The target was the bacterial UPF0102 protein CAAU_1667: MFNKKKLGYLGEEIASRYLINKGYLIIQKNFRTKFGEIDIIARDGRYLVFVEVKLRKSLNLGYPREAVDYYKQQRIRNLANLYLAKKRIKDAFIRFDVVEIMLDENENVKSIYLIQNAFE

The starting design was a 69-residue minibinder: DDLDRIRAFFESEKRKADSAEVEVSDLGDFLLIRMEFRNKSAPVPKVFLAIYNKRTGRGDIFPVEVKIR

Predicted structure:
Amino acid sequence: MFNKKKLGYLGEEIASRYLINKGYLIIQKNFRTKFGEIDIIARDGRYLVFVEVKLRKSLNLGYPREAVDYYKQQRIRNLANLYLAKKRIKDAFIRFDVVEIMLDENENVKSIYLIQNAFE
Amino acid sequence: DDLDRIRAFFESEKRKADSAEVEVSDLGDFLLIRMEFRNKSAPVPKVFLAIYNKRTGRGDIFPVEVKIR
């Protein structure tokens, strides 16, 4: 079994490849600040897209699919604003996406699901 | 194991296509295998991403919807 850090890295690599196959252009992975991090920053057409990668186990049957919680959403918005300021980007079309990767108990990938415009 | 199944899938789809490409990314414990098949009559290719777990020998093939550009 992979530890959490290694599993997180693998999830981000899998998500990045999946997004490339969907036509996204990966700009940066793991944008880190002292205030937190954004997993993936990409372009999808005219949109600058900030992507959160979520790893979930398939054995969560009976539990509703969980969106990115309010506090995490706000953190991502703040980090996106920091990214725009750092890169001196003024008039961008912004979107927040989620890639959900479902694993079984042996860490085999069972599904990948892209939620575009997951929050605003 | 499932790597053999993924190879067989590629060869089967390759025979139906005008051209085929494969790109393998080795992440240590996983292989990510992008398989692209083009037909001259289609506006976009058919794309599949196989995700193979080297530790378990298990893998699955995920179709990827390609946007018209």
């Amino acid at each position: 079994m992979f530890n959490k850090k290694k599993l997180g890295y693998l999830g981000e690599e899998i998500a990045s490849r999946y997004l490339i196959n969907k036509g996204y252009l990966i700009i940066q992975k793991n944008f880190r600040t002292k205030f937190g991090e954004i997993d993936i920053i990409a372009r999808d057409g005219r949109y600058l897209v900030f992507v959160e990668v979520k790893l979930r186990k398939s054995l969560n049957l009976g539990y509703p699919r969980e969106a990115v919680d309010y506090y995490k959403q706000q953190r991502i918005r703040n980090l996106a604003n920091l990214y725009l300021a750092k890169k001196r980007i003024k008039d961008a079309f912004i979107r927040f996406d989620v890639v959900e990767i479902m694993l079984d108990e042996n860490e085999n990938v069972k599904s990948i699901y892209l939620i575009q415009n997951a929050f605003e | 194991d499932d790597l053999d199944r993924i190879r067989a899938f590629f060869e089967s789809e390759k025979r139906k296509a005008d051209s085929a490409e494969v790109e393998v990314s080795d992440l240590g414990d996983f292989l990510l295998i992008r398989m692209e098949f083009r037909n001259k009559s289609a506006p976009v290719p058919k794309v599949f991403l196989a995700i193979y777990n080297k530790r378990t020998g298990r893998g699955d093939i995920f179709p990827v919807e390609v946007k018209i550009r």

The site comprised a target helix running from Tyr9 to Lys22, the loop and strand from Asn106 to Ile112, and outlying residues such as Phe2 and Asp44. The binder faced it with four strands and their loops. Each mutant was made from the best design so far, called the template, and compared with it. All structures and binding effects were computed, and experiments would be needed to confirm them.

## Mutant 1: K67P

Binder loop residue Lys67 formed a salt bridge with target Asp44. K67P was predicted to favor complex formation, and the mutant became the template. Pro67 rested against target Lys22, while binder Arg69 lost its hydrogen bond to the backbone of target Gly23. Proline may have stiffened the loop enough to outweigh the lost polar contacts.

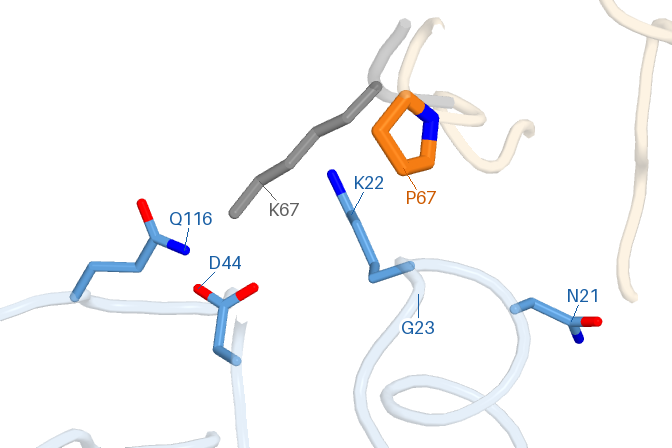
K67P is shown with the old side chain in gray, the new one in orange, and target residues including Lys22, Gly23 and Asp44 in blue. The close-ups each come from a single predicted structure, whose polar contacts are dashed; the description keeps to bonds found in a majority of the models.

## Mutant 2: S25Y, L49Y, P67W

On the binder's strands, Ser25 hydrogen-bonded to target Arg17 and Leu49 touched target Arg17 and Tyr18; in the loop, Pro67 met target Lys22. For these edits, the predicted binding verdict was strongly unfavorable. No reliable complex emerged. Three bulky aromatics may have crowded the helix, though none could be blamed individually.

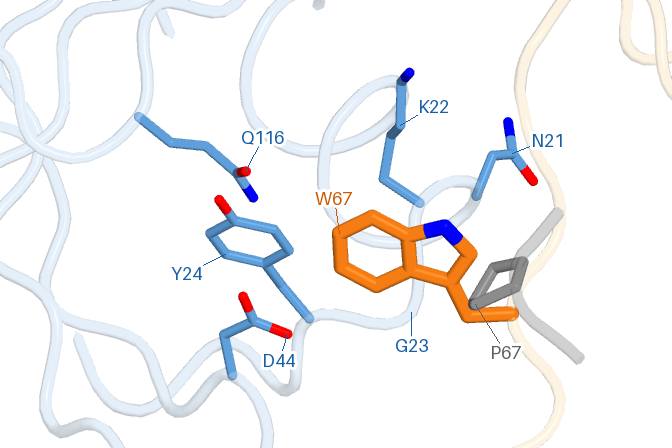
P67W is overlaid on the template's pose near target Lys22, Tyr24 and Asp44.

## Mutant 3: F30N, R55Y, R58M

Binder Phe30 touched target Phe2 and Leu10, Arg55 bonded to target Glu107 and the Asn106 backbone, and Arg58 lay against target Asn108. In this mutant, modelled binding was far weaker than in the template. Its placement was uncertain, plausibly because hydrophobic packing and a salt bridge were removed together.

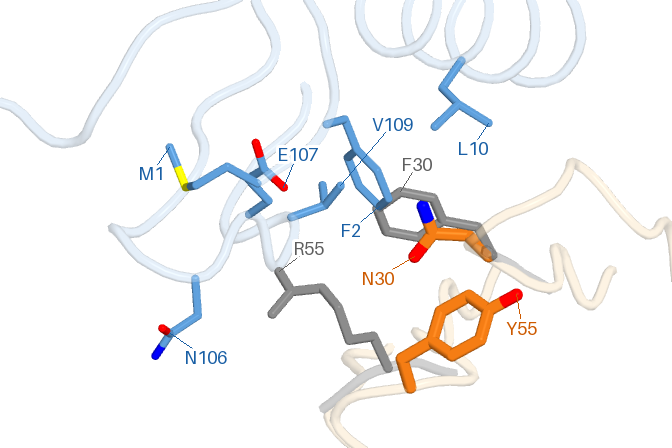
F30N and R55Y are overlaid on the template's pose near target Phe2, Leu10, Asn106 and Glu107.

## Mutant 4: D60N

Asp60, on the binder's fourth strand, formed a salt bridge with target Lys110. In simulations of the complex, the D60N mutant was predicted to bind more favorably than the template, and it was carried forward. Asn60 hydrogen-bonded to the backbone of target Val109. An amide can donate a hydrogen bond where a carboxylate cannot, which probably suited this stretch of backbone.

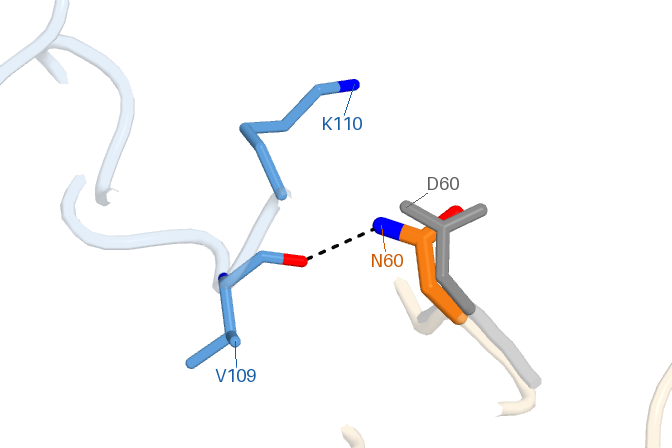
D60N is shown beside target Val109 and Lys110.

## Mutant 5: T56I

Binder loop residue Thr56 both touched and hydrogen-bonded to target Asn108. T56I was predicted to disfavor complex formation strongly. Ile56 met target Asn106 instead, and binder Asn53 and Arg58 also lost their contacts with Asn108. The threonine hydroxyl apparently helped organize a polar network.

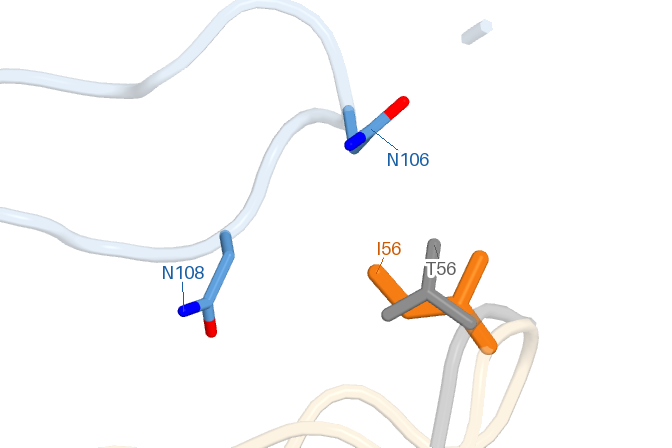
T56I is shown beside target Asn106 and Asn108.

## Mutant 6: F62K

Phe62, on the binder's fourth strand, lay across target Val109 through Ile112. For F62K, the computed verdict was strongly unfavorable. The mutant had no dependable binding position. Lysine likely could not replace the ring's broad surface, and it brought a like charge near target Lys110.

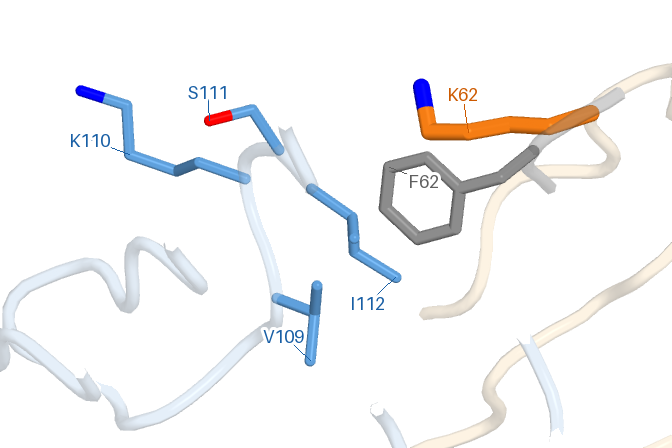
F62K is shown with target Val109, Lys110, Ser111 and Ile112.

## Mutant 7: F30K, L32V, N60I

Binder Phe30 touched target Leu10, Leu32 touched target Ile14 and Arg17, and Asn60 bonded to the target Val109 backbone. With these edits, predicted binding was far weaker than in the template. The complex could not be modelled with confidence. Reduced packing against the helix and loss of the amide could both have contributed.

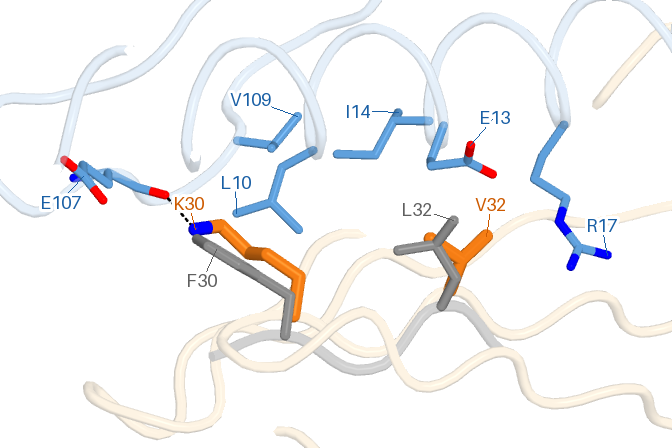
F30K and L32V are shown near target Leu10, Ile14 and Arg17.

## Mutant 8: F30Y, I51S, R55Y

Binder Phe30 met target Leu10, and Arg55 engaged target Asn106 and Glu107. Ile51, on the binder's third strand, nestled against target Ile14, Val109 and Ile112. In simulations, this mutant was predicted to bind far less favorably than the template. No clear arrangement emerged. Serine may have left a hole between hydrophobic side chains, although its effect was not separated from those of the tyrosines.

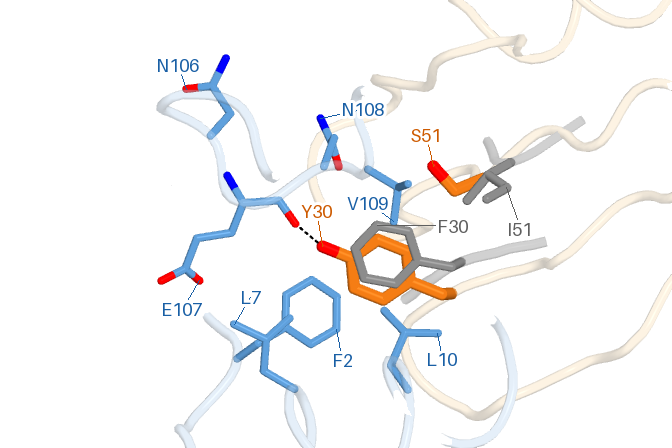
F30Y and I51S are shown near target Leu10, Glu107 and Val109.

## Mutant 9: E65D

Binder loop residue Glu65 only grazed target Asn21 and Lys22. E65D was predicted to leave complex formation essentially unaffected, so the template stood. Asp65 was just as peripheral and kept the charge, which probably explained the tolerance.

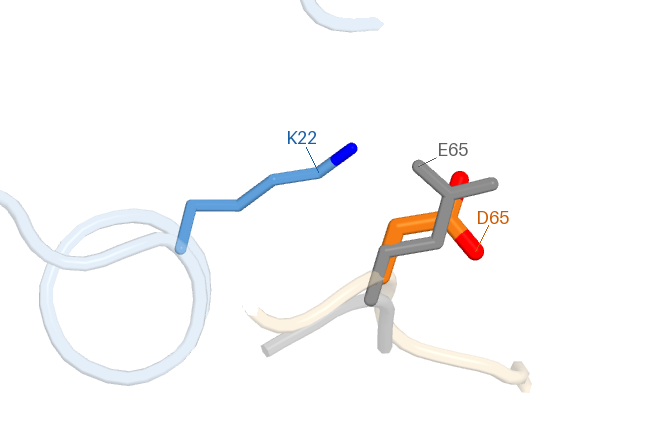
E65D is shown beside target Lys22.

## Mutant 10: L32K

Leu32, on the binder's second strand, pressed against target Ile14 and Arg17. For L32K, the predicted verdict was strongly unfavorable. No trustworthy complex was obtained. A positive charge was presumably ill suited to a site between a hydrophobic side chain and an arginine.

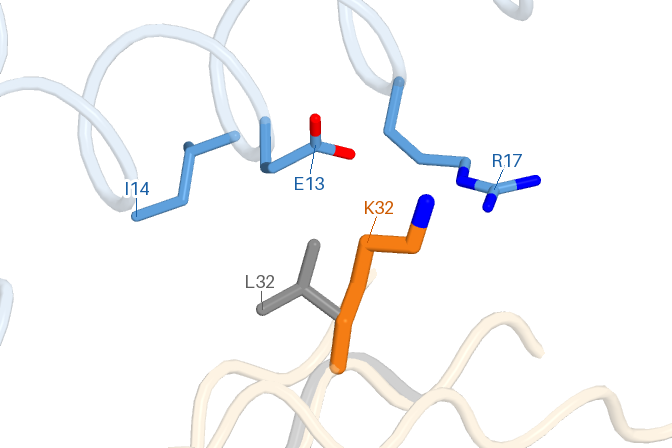
L32K is overlaid on the template's pose near target Glu13, Ile14 and Arg17.

## Mutant 11: F30Y, R34N, V64I

On the binder's second strand, Phe30 touched target Leu10 and Arg34 hydrogen-bonded to target Asn21; binder loop residue Val64 touched target Tyr18 and Asn21. In this mutant, modelled binding was far stronger than in the template, and all three edits were carried forward.

Tyr30 kept its packing and added a hydrogen bond to the target Glu107 backbone. Asn34 retained the bond to Asn21 while touching target Arg17, and Ile64 extended to target Lys22. The backbone of binder Glu65 gained a hydrogen bond to Lys22, whereas binder Ser25 lost its bond to Arg17. Removing a positive charge near Arg17 may have helped, but this comparison could not apportion the gain.

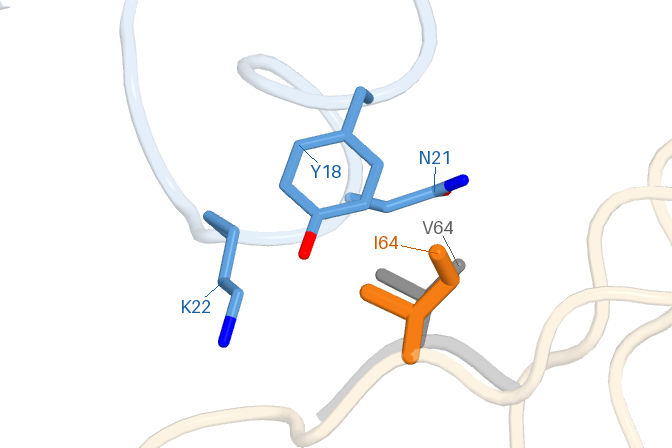
V64I is shown with target Tyr18, Asn21 and Lys22.

## Mutant 12: N34S

Binder Asn34 touched target Arg17 and hydrogen-bonded to target Asn21. From simulations, the N34S mutant was expected to bind about as favorably as the template, which was retained. Ser34 kept only the hydrogen bond, but binder Leu32, Leu49 and Ile51 gained contacts with target Arg17, Tyr18 and Ile112, respectively. Either small, neutral polar residue seemed adequate.

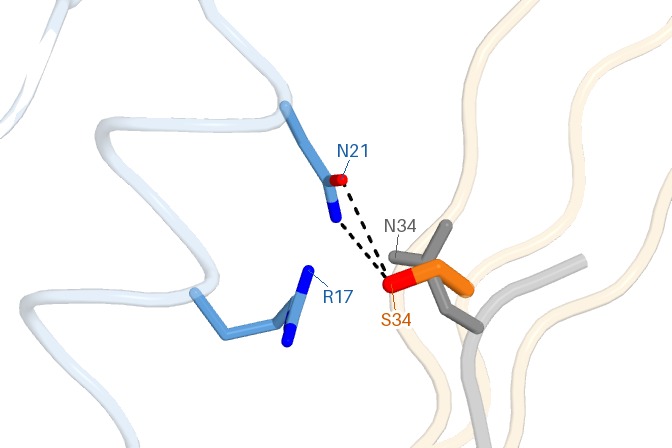
N34S is shown beside target Arg17 and Asn21.

## Mutant 13: L27H, R55K, E65D

In the binder's loops, Leu27 touched target Tyr9 and Glu13, Arg55 paired with target Glu107, and the Glu65 backbone bonded to target Lys22. The edits were predicted to leave complex formation about the same and were not kept. His27 touched only Glu13, Lys55 made no lasting contact, and Asp65 preserved the backbone bond. The salt bridge thus appeared dispensable here.

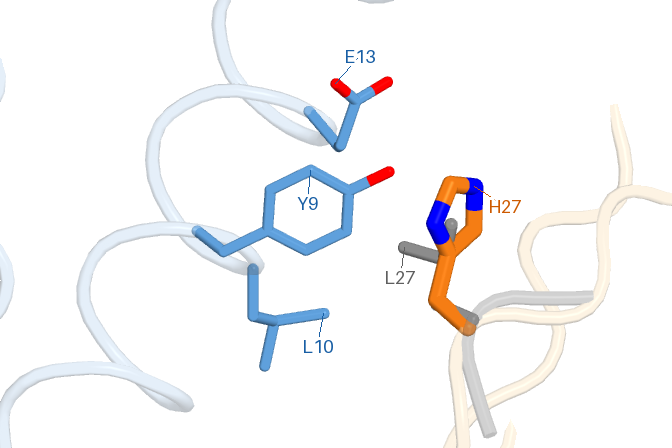
L27H is shown with target Tyr9, Leu10 and Glu13.

## Mutant 14: L27K, L49D, I51M

Binder Leu27 met target Tyr9 and Glu13; on the third strand, Leu49 met target Arg17, and Ile51 met target Ile14 and Val109. For this combination, the computed verdict was strongly unfavorable. The binder could not be placed reliably. Burying an aspartate may have cost more than any pairing with Arg17 could repay, though the other edits might also have mattered.

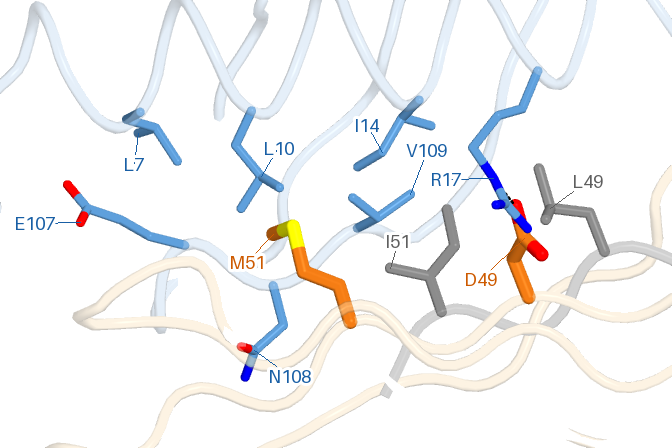
I51M and L49D are shown near target Ile14, Arg17 and Val109.

## Mutant 15: I64V

Binder Ile64 lay against target Tyr18, Asn21 and Lys22. With I64V, predicted binding was about as strong as in the template, which kept isoleucine. Val64 reached the same residues, suggesting that the extra carbon contributed little.

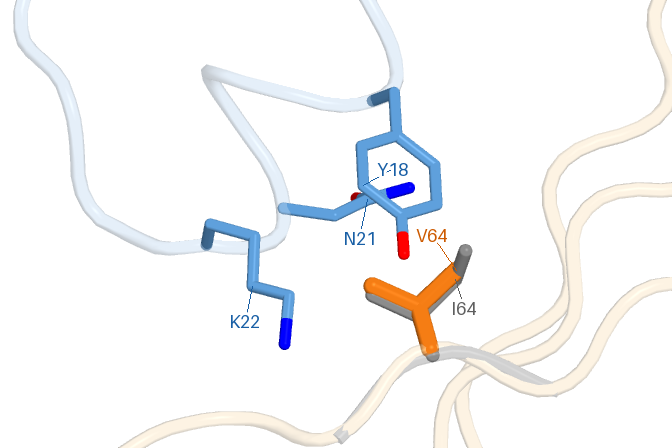
I64V is shown with target Tyr18, Asn21 and Lys22.

## Mutant 16: R7K, F10Y, N39F

Binder helix residues Arg7 and Phe10 and loop residue Asn39 had no persistent contact with the target. In simulations, this mutant was predicted to bind about as favorably as the template, and it was set aside. The new side chains likewise did not engage the target, the likely reason for their small effect.

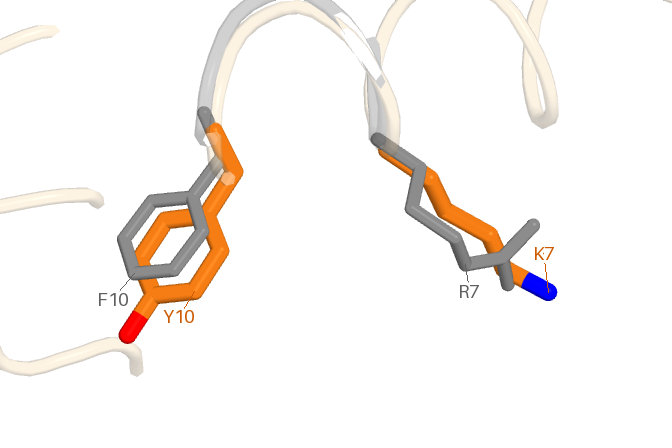
R7K and F10Y are shown with no target residue close enough to draw.

## Mutant 17: L27H

Binder Leu27 touched target Tyr9 and Glu13. L27H alone was predicted to leave complex formation largely unaffected, and leucine stayed. His27 kept only the Glu13 contact, so packing against Tyr9 seemed to matter little.

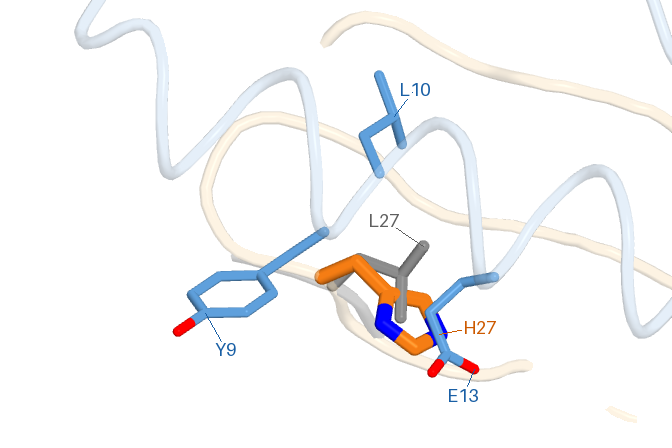
L27H is shown beside target Tyr9, Leu10 and Glu13.

## Mutant 18: Y30F

Binder Tyr30 touched target Leu10 and hydrogen-bonded to the target Glu107 backbone. For Y30F, the predicted verdict was neutral, and tyrosine stayed. Phe30 lacked the hydrogen bond but touched target Phe2 and Leu10, so the ring probably mattered more than the hydroxyl. Together with I64V, this pointed toward R34N as a source of the gain in mutant 11, although that edit was never tested alone.

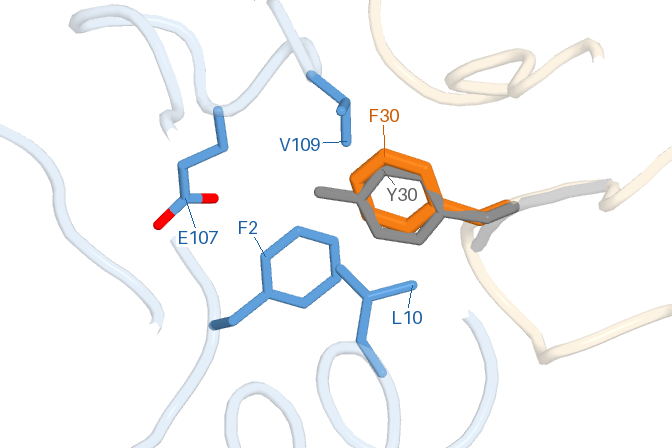
Y30F is shown with target Phe2, Leu10, Glu107 and Val109.

## The resulting design

Mutant 11 was the best design overall, carrying F30Y, R34N, D60N, V64I and K67P relative to the start. It was predicted to bind far better than the starting design, and its interface was modelled with confidence.

Its sequence was: DDLDRIRAFFESEKRKADSAEVEVSDLGDYLLINMEFRNKSAPVPKVFLAIYNKRTGRGNIFPIEVPIR

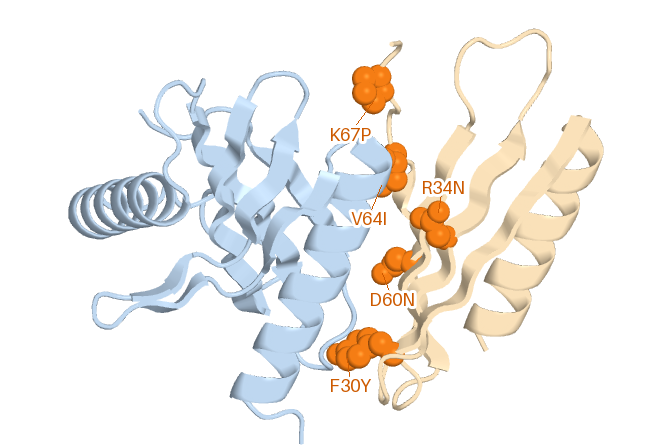
The whole complex is shown with the target in pale blue, the binder in pale orange, and side chains that differ from the start as orange spheres.

For this target, the predictions favored a hydrophobic binder face, with an aromatic ring at position 30 against target Leu10, aliphatic Leu32, Leu49 and Ile51 over target Ile14, Arg17 and Val109, and Phe62 across target Val109 through Ile112. Single edits supported the importance of binder positions 32 and 62, whereas the case for 30, 49 and 51 rested on combined edits.

Around that face, the predictions favored neutral polar binder residues: Thr56 for target Asn108, Asn60 for the target Val109 backbone, and asparagine or serine at 34 for target Asn21. Proline was preferred to lysine at binder position 67, either valine or isoleucine served at 64, and positions 27, 55 and 65 tolerated histidine, lysine and aspartate, respectively. The changes to avoid were placing charges in the hydrophobic face, removing the hydroxyl at 56 and, less certainly, shrinking the packing residues or crowding the target helix with aromatics.